The target is a PqqD family protein of the HPr-rel-A system, from Betaproteobacteria. The site is a mostly helical surface, together with residues near both ends of the chain, and the binder is an antibody Fv.

Target sequence: MKWQVIPDQVVNCCSWDDEFVFYNKLSGDTHLLDSTATQILLELRQSPLNVLSLTEVLAPRLQAKMVTYEEFFFQIEHLLNELNTLGLIEFS

Starting Fv: VH: EVKLEESGGGLVQPGGSMKLSCVASGFTFDEYLMNWVRQSPEKGLEWVAEIFLLGKKVGTHYAESVKGRFTISRDDSKSSVYLQMNNLRPEDTGIYYCTRMDNSAFDYWGQGTLVTVSA VL: DIVLTQSPASLAVSLGQRATISCRASESDSKSGSTVVNWFQQKPGQPPKLLIYSTSNLQSGVPARFSGSGSGTDFSLNIHPMEEDDIAMYFCQQRRGRTITFGGGTKLEIK

All structures and outcomes here are computed, not measured. Numbering is sequential along each chain; binder residues are marked VH or VL, and unmarked residues are the target's. Each trial is made from, and compared with, the template, meaning the best design so far.

## Trial 1: VL S34P

VL Ser34 sits in CDR-L1, its contacts unknown because the starting Fv cannot be placed reliably. The binder with S34P is predicted to underperform the template. It cannot be placed either, so contacts offer no explanation.

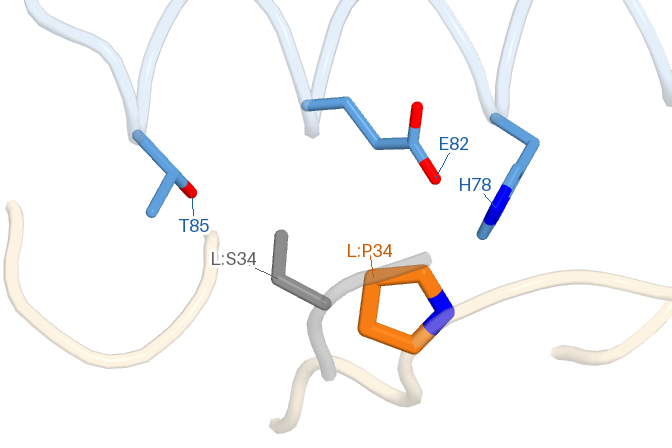
VL S34P near His78, Glu82 and Thr85, with the old side chain gray, the new one orange and target residues blue. Only one of the repeated predictions is pictured each time, with dashes for its possible hydrogen bonds; the text follows the consensus of the predictions, so the two can differ.

## Trial 2: VL Y53R

VL Tyr53 is a framework residue, likewise without assignable contacts. For this binder, Y53R is predicted to help binding, and it is carried forward. A pose emerges with the arginine against Met1 and Phe91, perhaps because its long side chain can span both ends of the target.

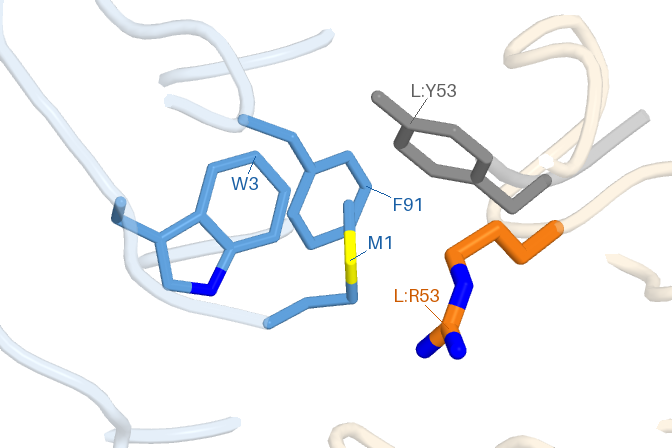
VL Y53R with Met1, Trp3 and Phe91.

## Trial 3: VH F106L, VL G33V, VL R96L

VH Phe106 in CDR-H3 makes no consistent contact; VL Gly33 in CDR-L1 grazes Glu82, and VL Arg96 in CDR-L3 grazes His78. With these mutations, the modelled hold on the target tightens, and all three enter the template. No new side chain makes lasting contact, but VH Phe52 now meets Phe74 and VH Ser104 hydrogen-bonds to Asn81. The benefit looks indirect and cannot be assigned to one mutation.

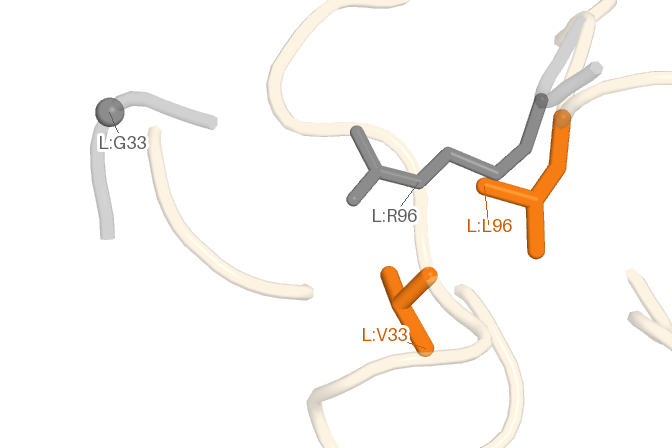
VL G33V and R96L, the old binder superposed on the new pose, with no target residue close enough to draw.

## Trial 4: VH N103D

VH Asn103 in CDR-H3 lies against Trp3 and Phe91, hydrogen-bonding to Trp3 and the Met1 backbone. The binder with N103D is predicted to underperform the template badly. Aspartate still bonds to Trp3 but shifts to Val51, while VH Leu33 loses Phe74 and VH Ser104 loses Asn81. This aromatic patch probably accommodates a charge poorly.

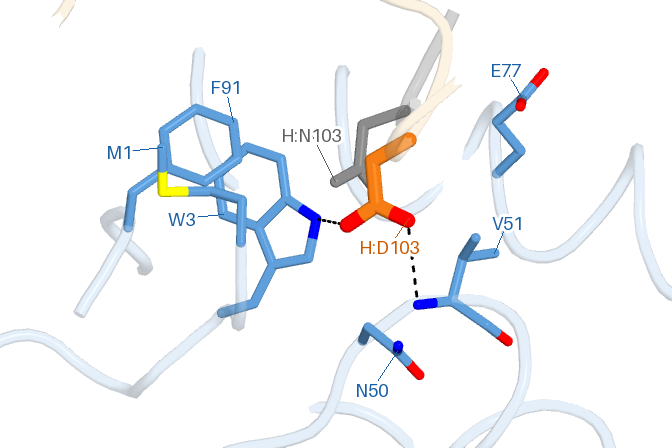
VH N103D with Met1, Trp3, Val51 and Phe91.

## Trial 5: VH M101Y

VH Met101 in CDR-H3 has no consistent partner. M101Y is predicted to help binding and joins the template. Tyrosine rests on Phe74 and Glu77 and hydrogen-bonds to the latter, while VL Ser54 gains a bond to Asn81. These gains apparently outweigh losing two VH Ser104 hydrogen bonds and the VH Phe52 contact with Phe74.

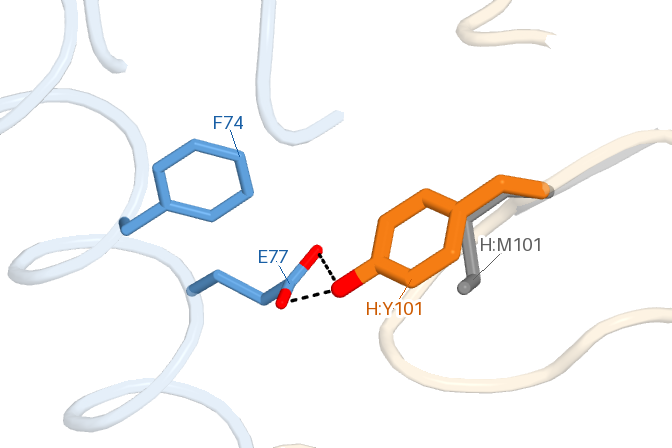
VH M101Y with Phe74 and Glu77.

## Trial 6: VL N57K

VL Asn57 in CDR-L2 hydrogen-bonds to Asn84 and contacts Phe91. With N57K, the computed hold is essentially unchanged, and the template stays. Lysine only brushes Phe91; the Asn84 bond disappears, VL Ser54 loses Asn81 and VH Tyr101 loses Phe74, suggesting these contacts are dispensable.

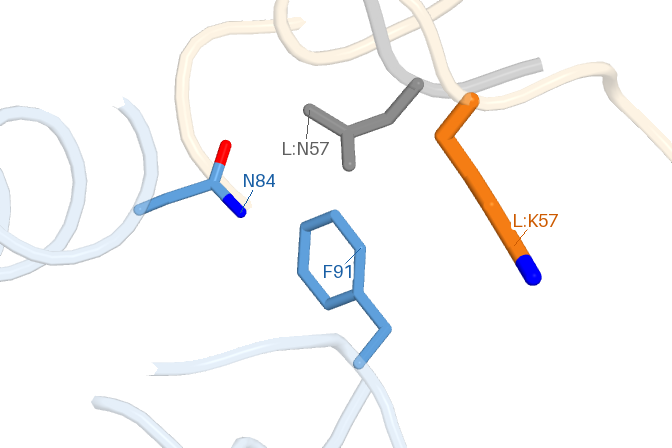
VL N57K with Asn84 and Phe91.

## Trial 7: VH E31P, L54F, N103K

VH Glu31 in CDR-H1 touches Leu52, VH Leu54 in CDR-H2 covers Tyr69, Glu70 and Phe73, and VH Asn103 engages Trp3 and Phe91. This binder is predicted to fall far below the template. No reliable pose remains to show which mutation is responsible.

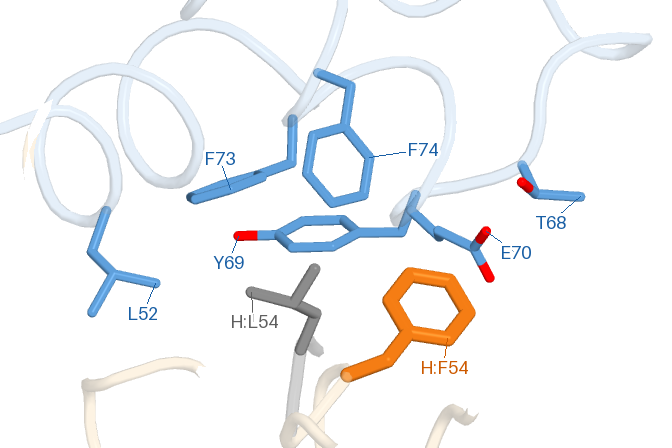
VH L54F near Tyr69, Glu70 and Phe73, the variant superposed on the template's pose.

## Trial 8: VH N103D, S104Y, L106F

In CDR-H3, VH Asn103 engages Trp3 and Phe91, the VH Ser104 backbone bonds to Glu77, and VH Leu106 has no regular contact. Together, the mutations are predicted to hinder binding severely. The pose becomes uncertain; N103D, harmful alone earlier, plausibly contributes.

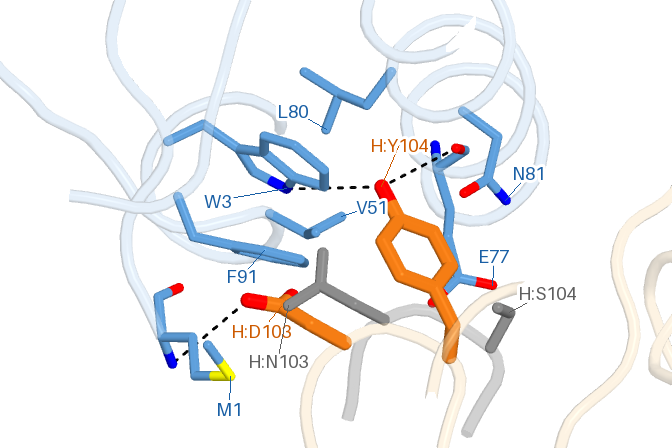
VH N103D and S104Y with Trp3, Glu77, Asn81 and Phe91.

## Trial 9: VH G55K, VH Y101V, VL S54R

VH Gly55 in CDR-H2 grazes Tyr69, VH Tyr101 engages Phe74 and Glu77, and VL Ser54 in CDR-L2 bonds to Asn81. With these mutations, the modelled hold loosens sharply, leaving no dependable pose. Valine lacks tyrosine's reach and hydroxyl, though the other changes could also matter.

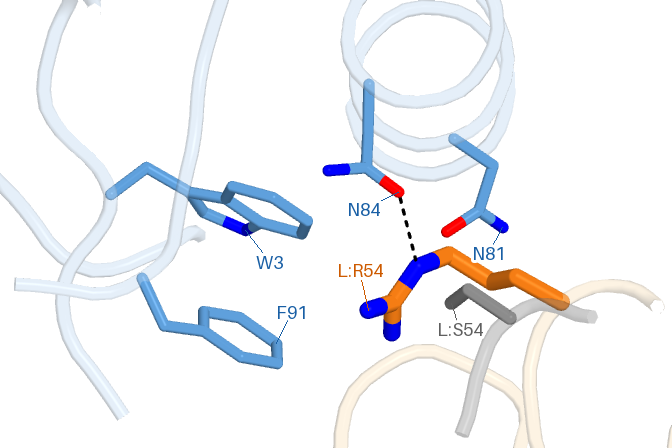
VL S54R with Trp3, Asn81, Asn84 and Phe91.

## Trial 10: VH Y101R

Here only VH Tyr101, on Phe74 and Glu77, changes. The binder with Y101R is predicted to underperform the template by a wide margin and cannot be placed confidently. Arginine could in principle pair with Glu77, but charge seems no substitute for the phenol ring.

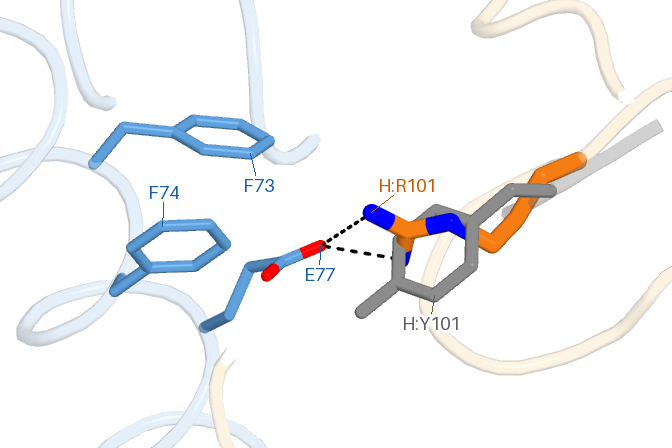
VH Y101R with Phe73, Phe74 and Glu77.

## Trial 11: VH L33T

VH Leu33 in CDR-H1 sits against Phe73 and Phe74. For this binder, L33T is predicted to hinder binding greatly. Threonine holds neither ring and VH Glu31 loses Leu52, although VH His61 gains packing against Glu70. A shorter, more polar side chain probably leaves the phenylalanines poorly covered.

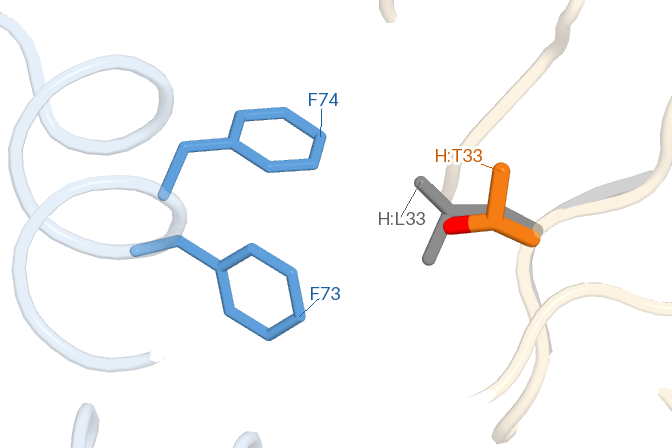
VH L33T with Phe73 and Phe74.

## Trial 12: VH G55E, VH N103I, VL S54H

VH Gly55 skims Tyr69, while VH Asn103 and VL Ser54 hydrogen-bond to Trp3 and Asn81, respectively. With these mutations, the computed hold loosens greatly. Glutamate meets Tyr69, isoleucine and histidine both contact Trp3 and Phe91, and histidine keeps the Asn81 bond. However, hydrogen bonds to Trp3, Glu77 and Asn84 are lost, and VH Tyr101 leaves Phe74. Extra packing apparently fails to compensate.

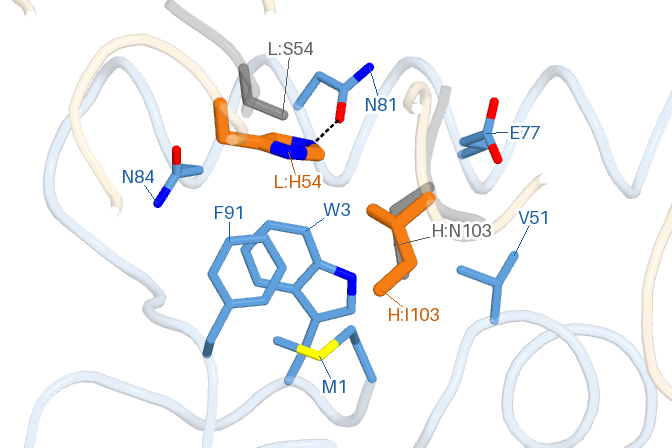
VH N103I and VL S54H with Met1, Trp3, Asn81 and Phe91.

## Trial 13: VH G55D, VH N103Q, VL N57W

VH Gly55 borders Tyr69, VH Asn103 bonds to Trp3, and VL Asn57 engages Asn84 and Phe91. This binder is predicted to match the template and is not carried forward. Aspartate contacts Tyr69, tryptophan contacts Phe91, and other contacts are traded. Glutamine preserves both the Trp3 bond and the aromatic packing, suggesting that a neutral amide suits this position.

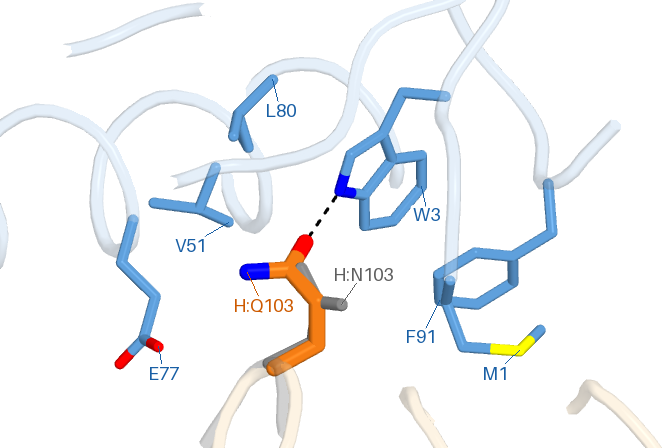
VH N103Q with Met1, Trp3 and Phe91.

## Trial 14: VH G55K

VH Gly55, just touching Tyr69, now changes alone. G55K is predicted to be binding-neutral, so glycine stays. Lysine lies against Tyr69 without disturbing other contacts, making it an unlikely sole cause of the loss in trial 9.

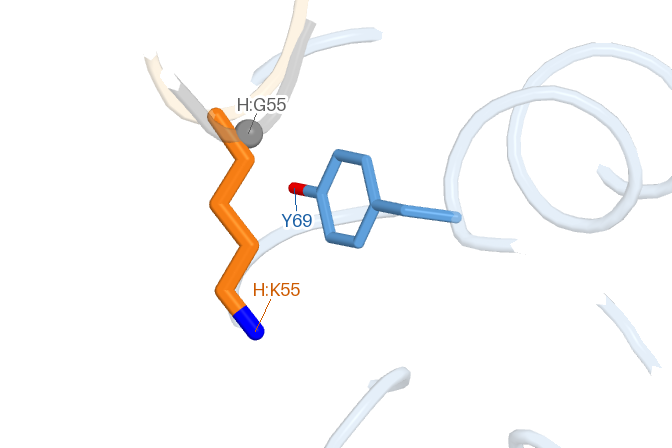
VH G55K with Tyr69.

## Trial 15: VH L33V, D102V, S104N

VH Leu33 covers Phe73 and Phe74, VH Asp102 in CDR-H3 bonds to the Met1 backbone, and the VH Ser104 backbone bonds to Glu77. With these mutations, the predicted hold loosens drastically, and the pose is unresolved. Shortening the leucine and removing the carboxylate are both plausible causes.

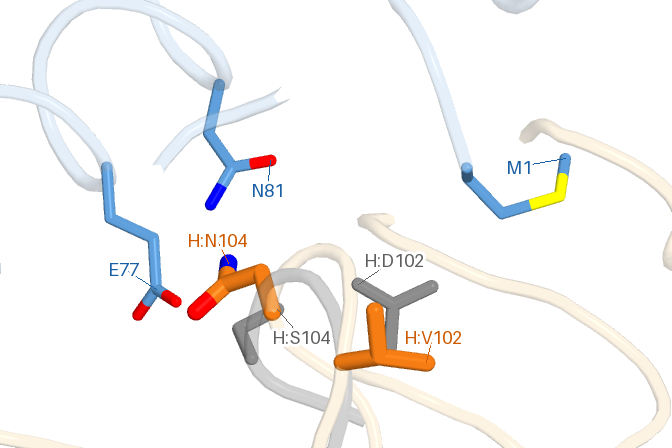
VH S104N and D102V near Met1, Glu77 and Asn81, the variant superposed on the template's pose.

## Trial 16: VL T35S

VL Thr35 in CDR-L1 rests against Glu82. The binder with T35S is predicted to match the template, which stays. Serine only skims His78, Asn81, Glu82 and Thr85, so the threonine methyl probably contributes little.

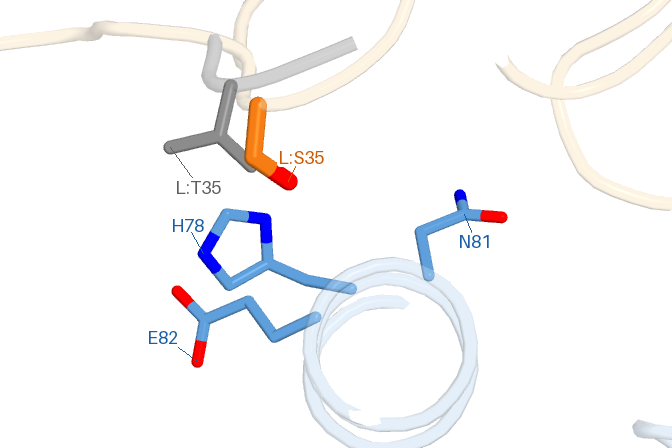
VL T35S with His78, Asn81 and Glu82.

## Trial 17: VH F52W

VH Phe52 in CDR-H2 contacts Glu70. F52W is computed to be binding-neutral and is not kept. Tryptophan spreads across Tyr69, Glu70, Phe73 and Phe74, and VH Lys56 gains a salt bridge to Glu56. However, VH Leu33 loses both phenylalanines, so the indole seems mainly to replace existing packing.

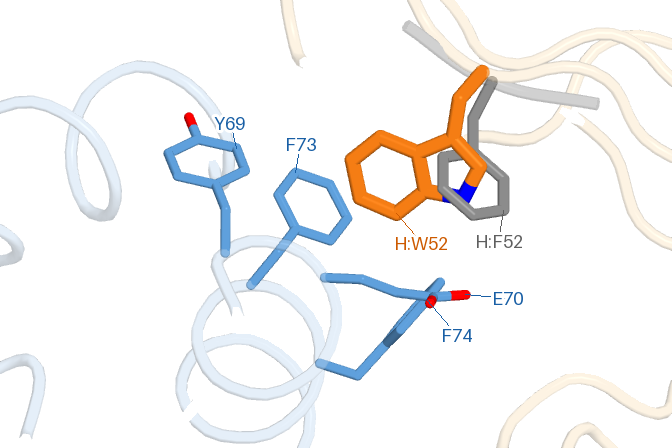
VH F52W with Tyr69, Glu70, Phe73 and Phe74.

## Trial 18: VL S54H

VL Ser54 hydrogen-bonds to Asn81. With S54H, the modelled hold is about unchanged, and serine stays. Histidine keeps that bond and reaches Trp3 and Phe91. The surrounding losses at Phe74, Glu77 and Asn84 repeat those of trial 12, although VH Ser104 gains two hydrogen bonds here. This casts suspicion for that earlier drop on VH N103I, without excluding VH G55E.

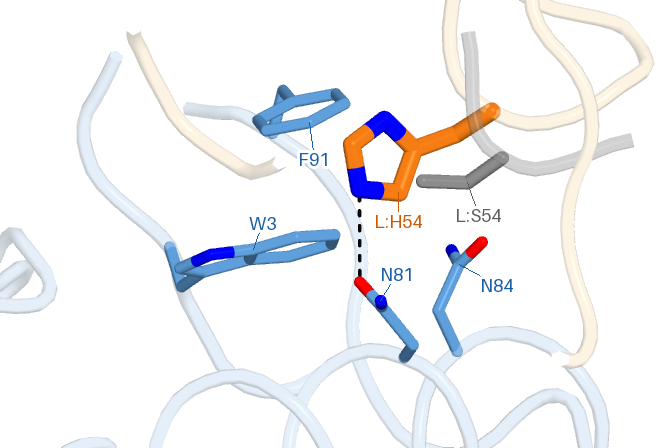
VL S54H with Trp3, Asn81, Asn84 and Phe91.

## What the predictions favor

The best design is the template from trial 5, carrying VH M101Y and F106L with VL G33V, Y53R and R96L. It is predicted to bind far better than the start, with moderate confidence in its interface.

Final Fv: VH: EVKLEESGGGLVQPGGSMKLSCVASGFTFDEYLMNWVRQSPEKGLEWVAEIFLLGKKVGTHYAESVKGRFTISRDDSKSSVYLQMNNLRPEDTGIYYCTRYDNSALDYWGQGTLVTVSA VL: DIVLTQSPASLAVSLGQRATISCRASESDSKSVSTVVNWFQQKPGQPPKLLIRSTSNLQSGVPARFSGSGSGTDFSLNIHPMEEDDIAMYFCQQRLGRTITFGGGTKLEIK

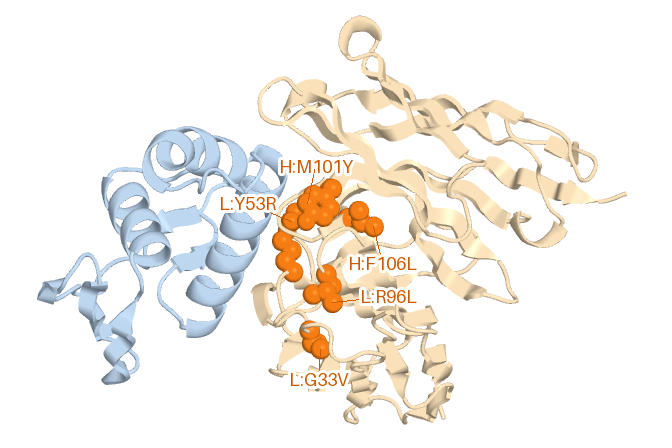
The final complex, target pale blue and binder pale orange, with side chains that differ from the start as orange spheres.

The predictions favor covering two aromatic patches. Around Tyr69, Phe73 and Phe74, that means substantial hydrophobic side chains, supplied by VH Leu33 and VH Leu54, with VH Tyr101 adding a ring and a hydrogen bond to Glu77. Around Met1, Trp3 and Phe91, they favor the long VL Arg53 and a neutral amide at VH 103, beside the VH Asp102 bond to Met1. VH 52 and 55 and VL 35, 54 and 57 tolerate the single substitutions tried, without predicted gain.

The changes to avoid are a small polar residue at VH 33, arginine in place of VH Tyr101, and aspartate at VH 103, where lysine and isoleucine are also suspect. More contacts alone do not ensure better predicted binding, particularly when they displace existing ones.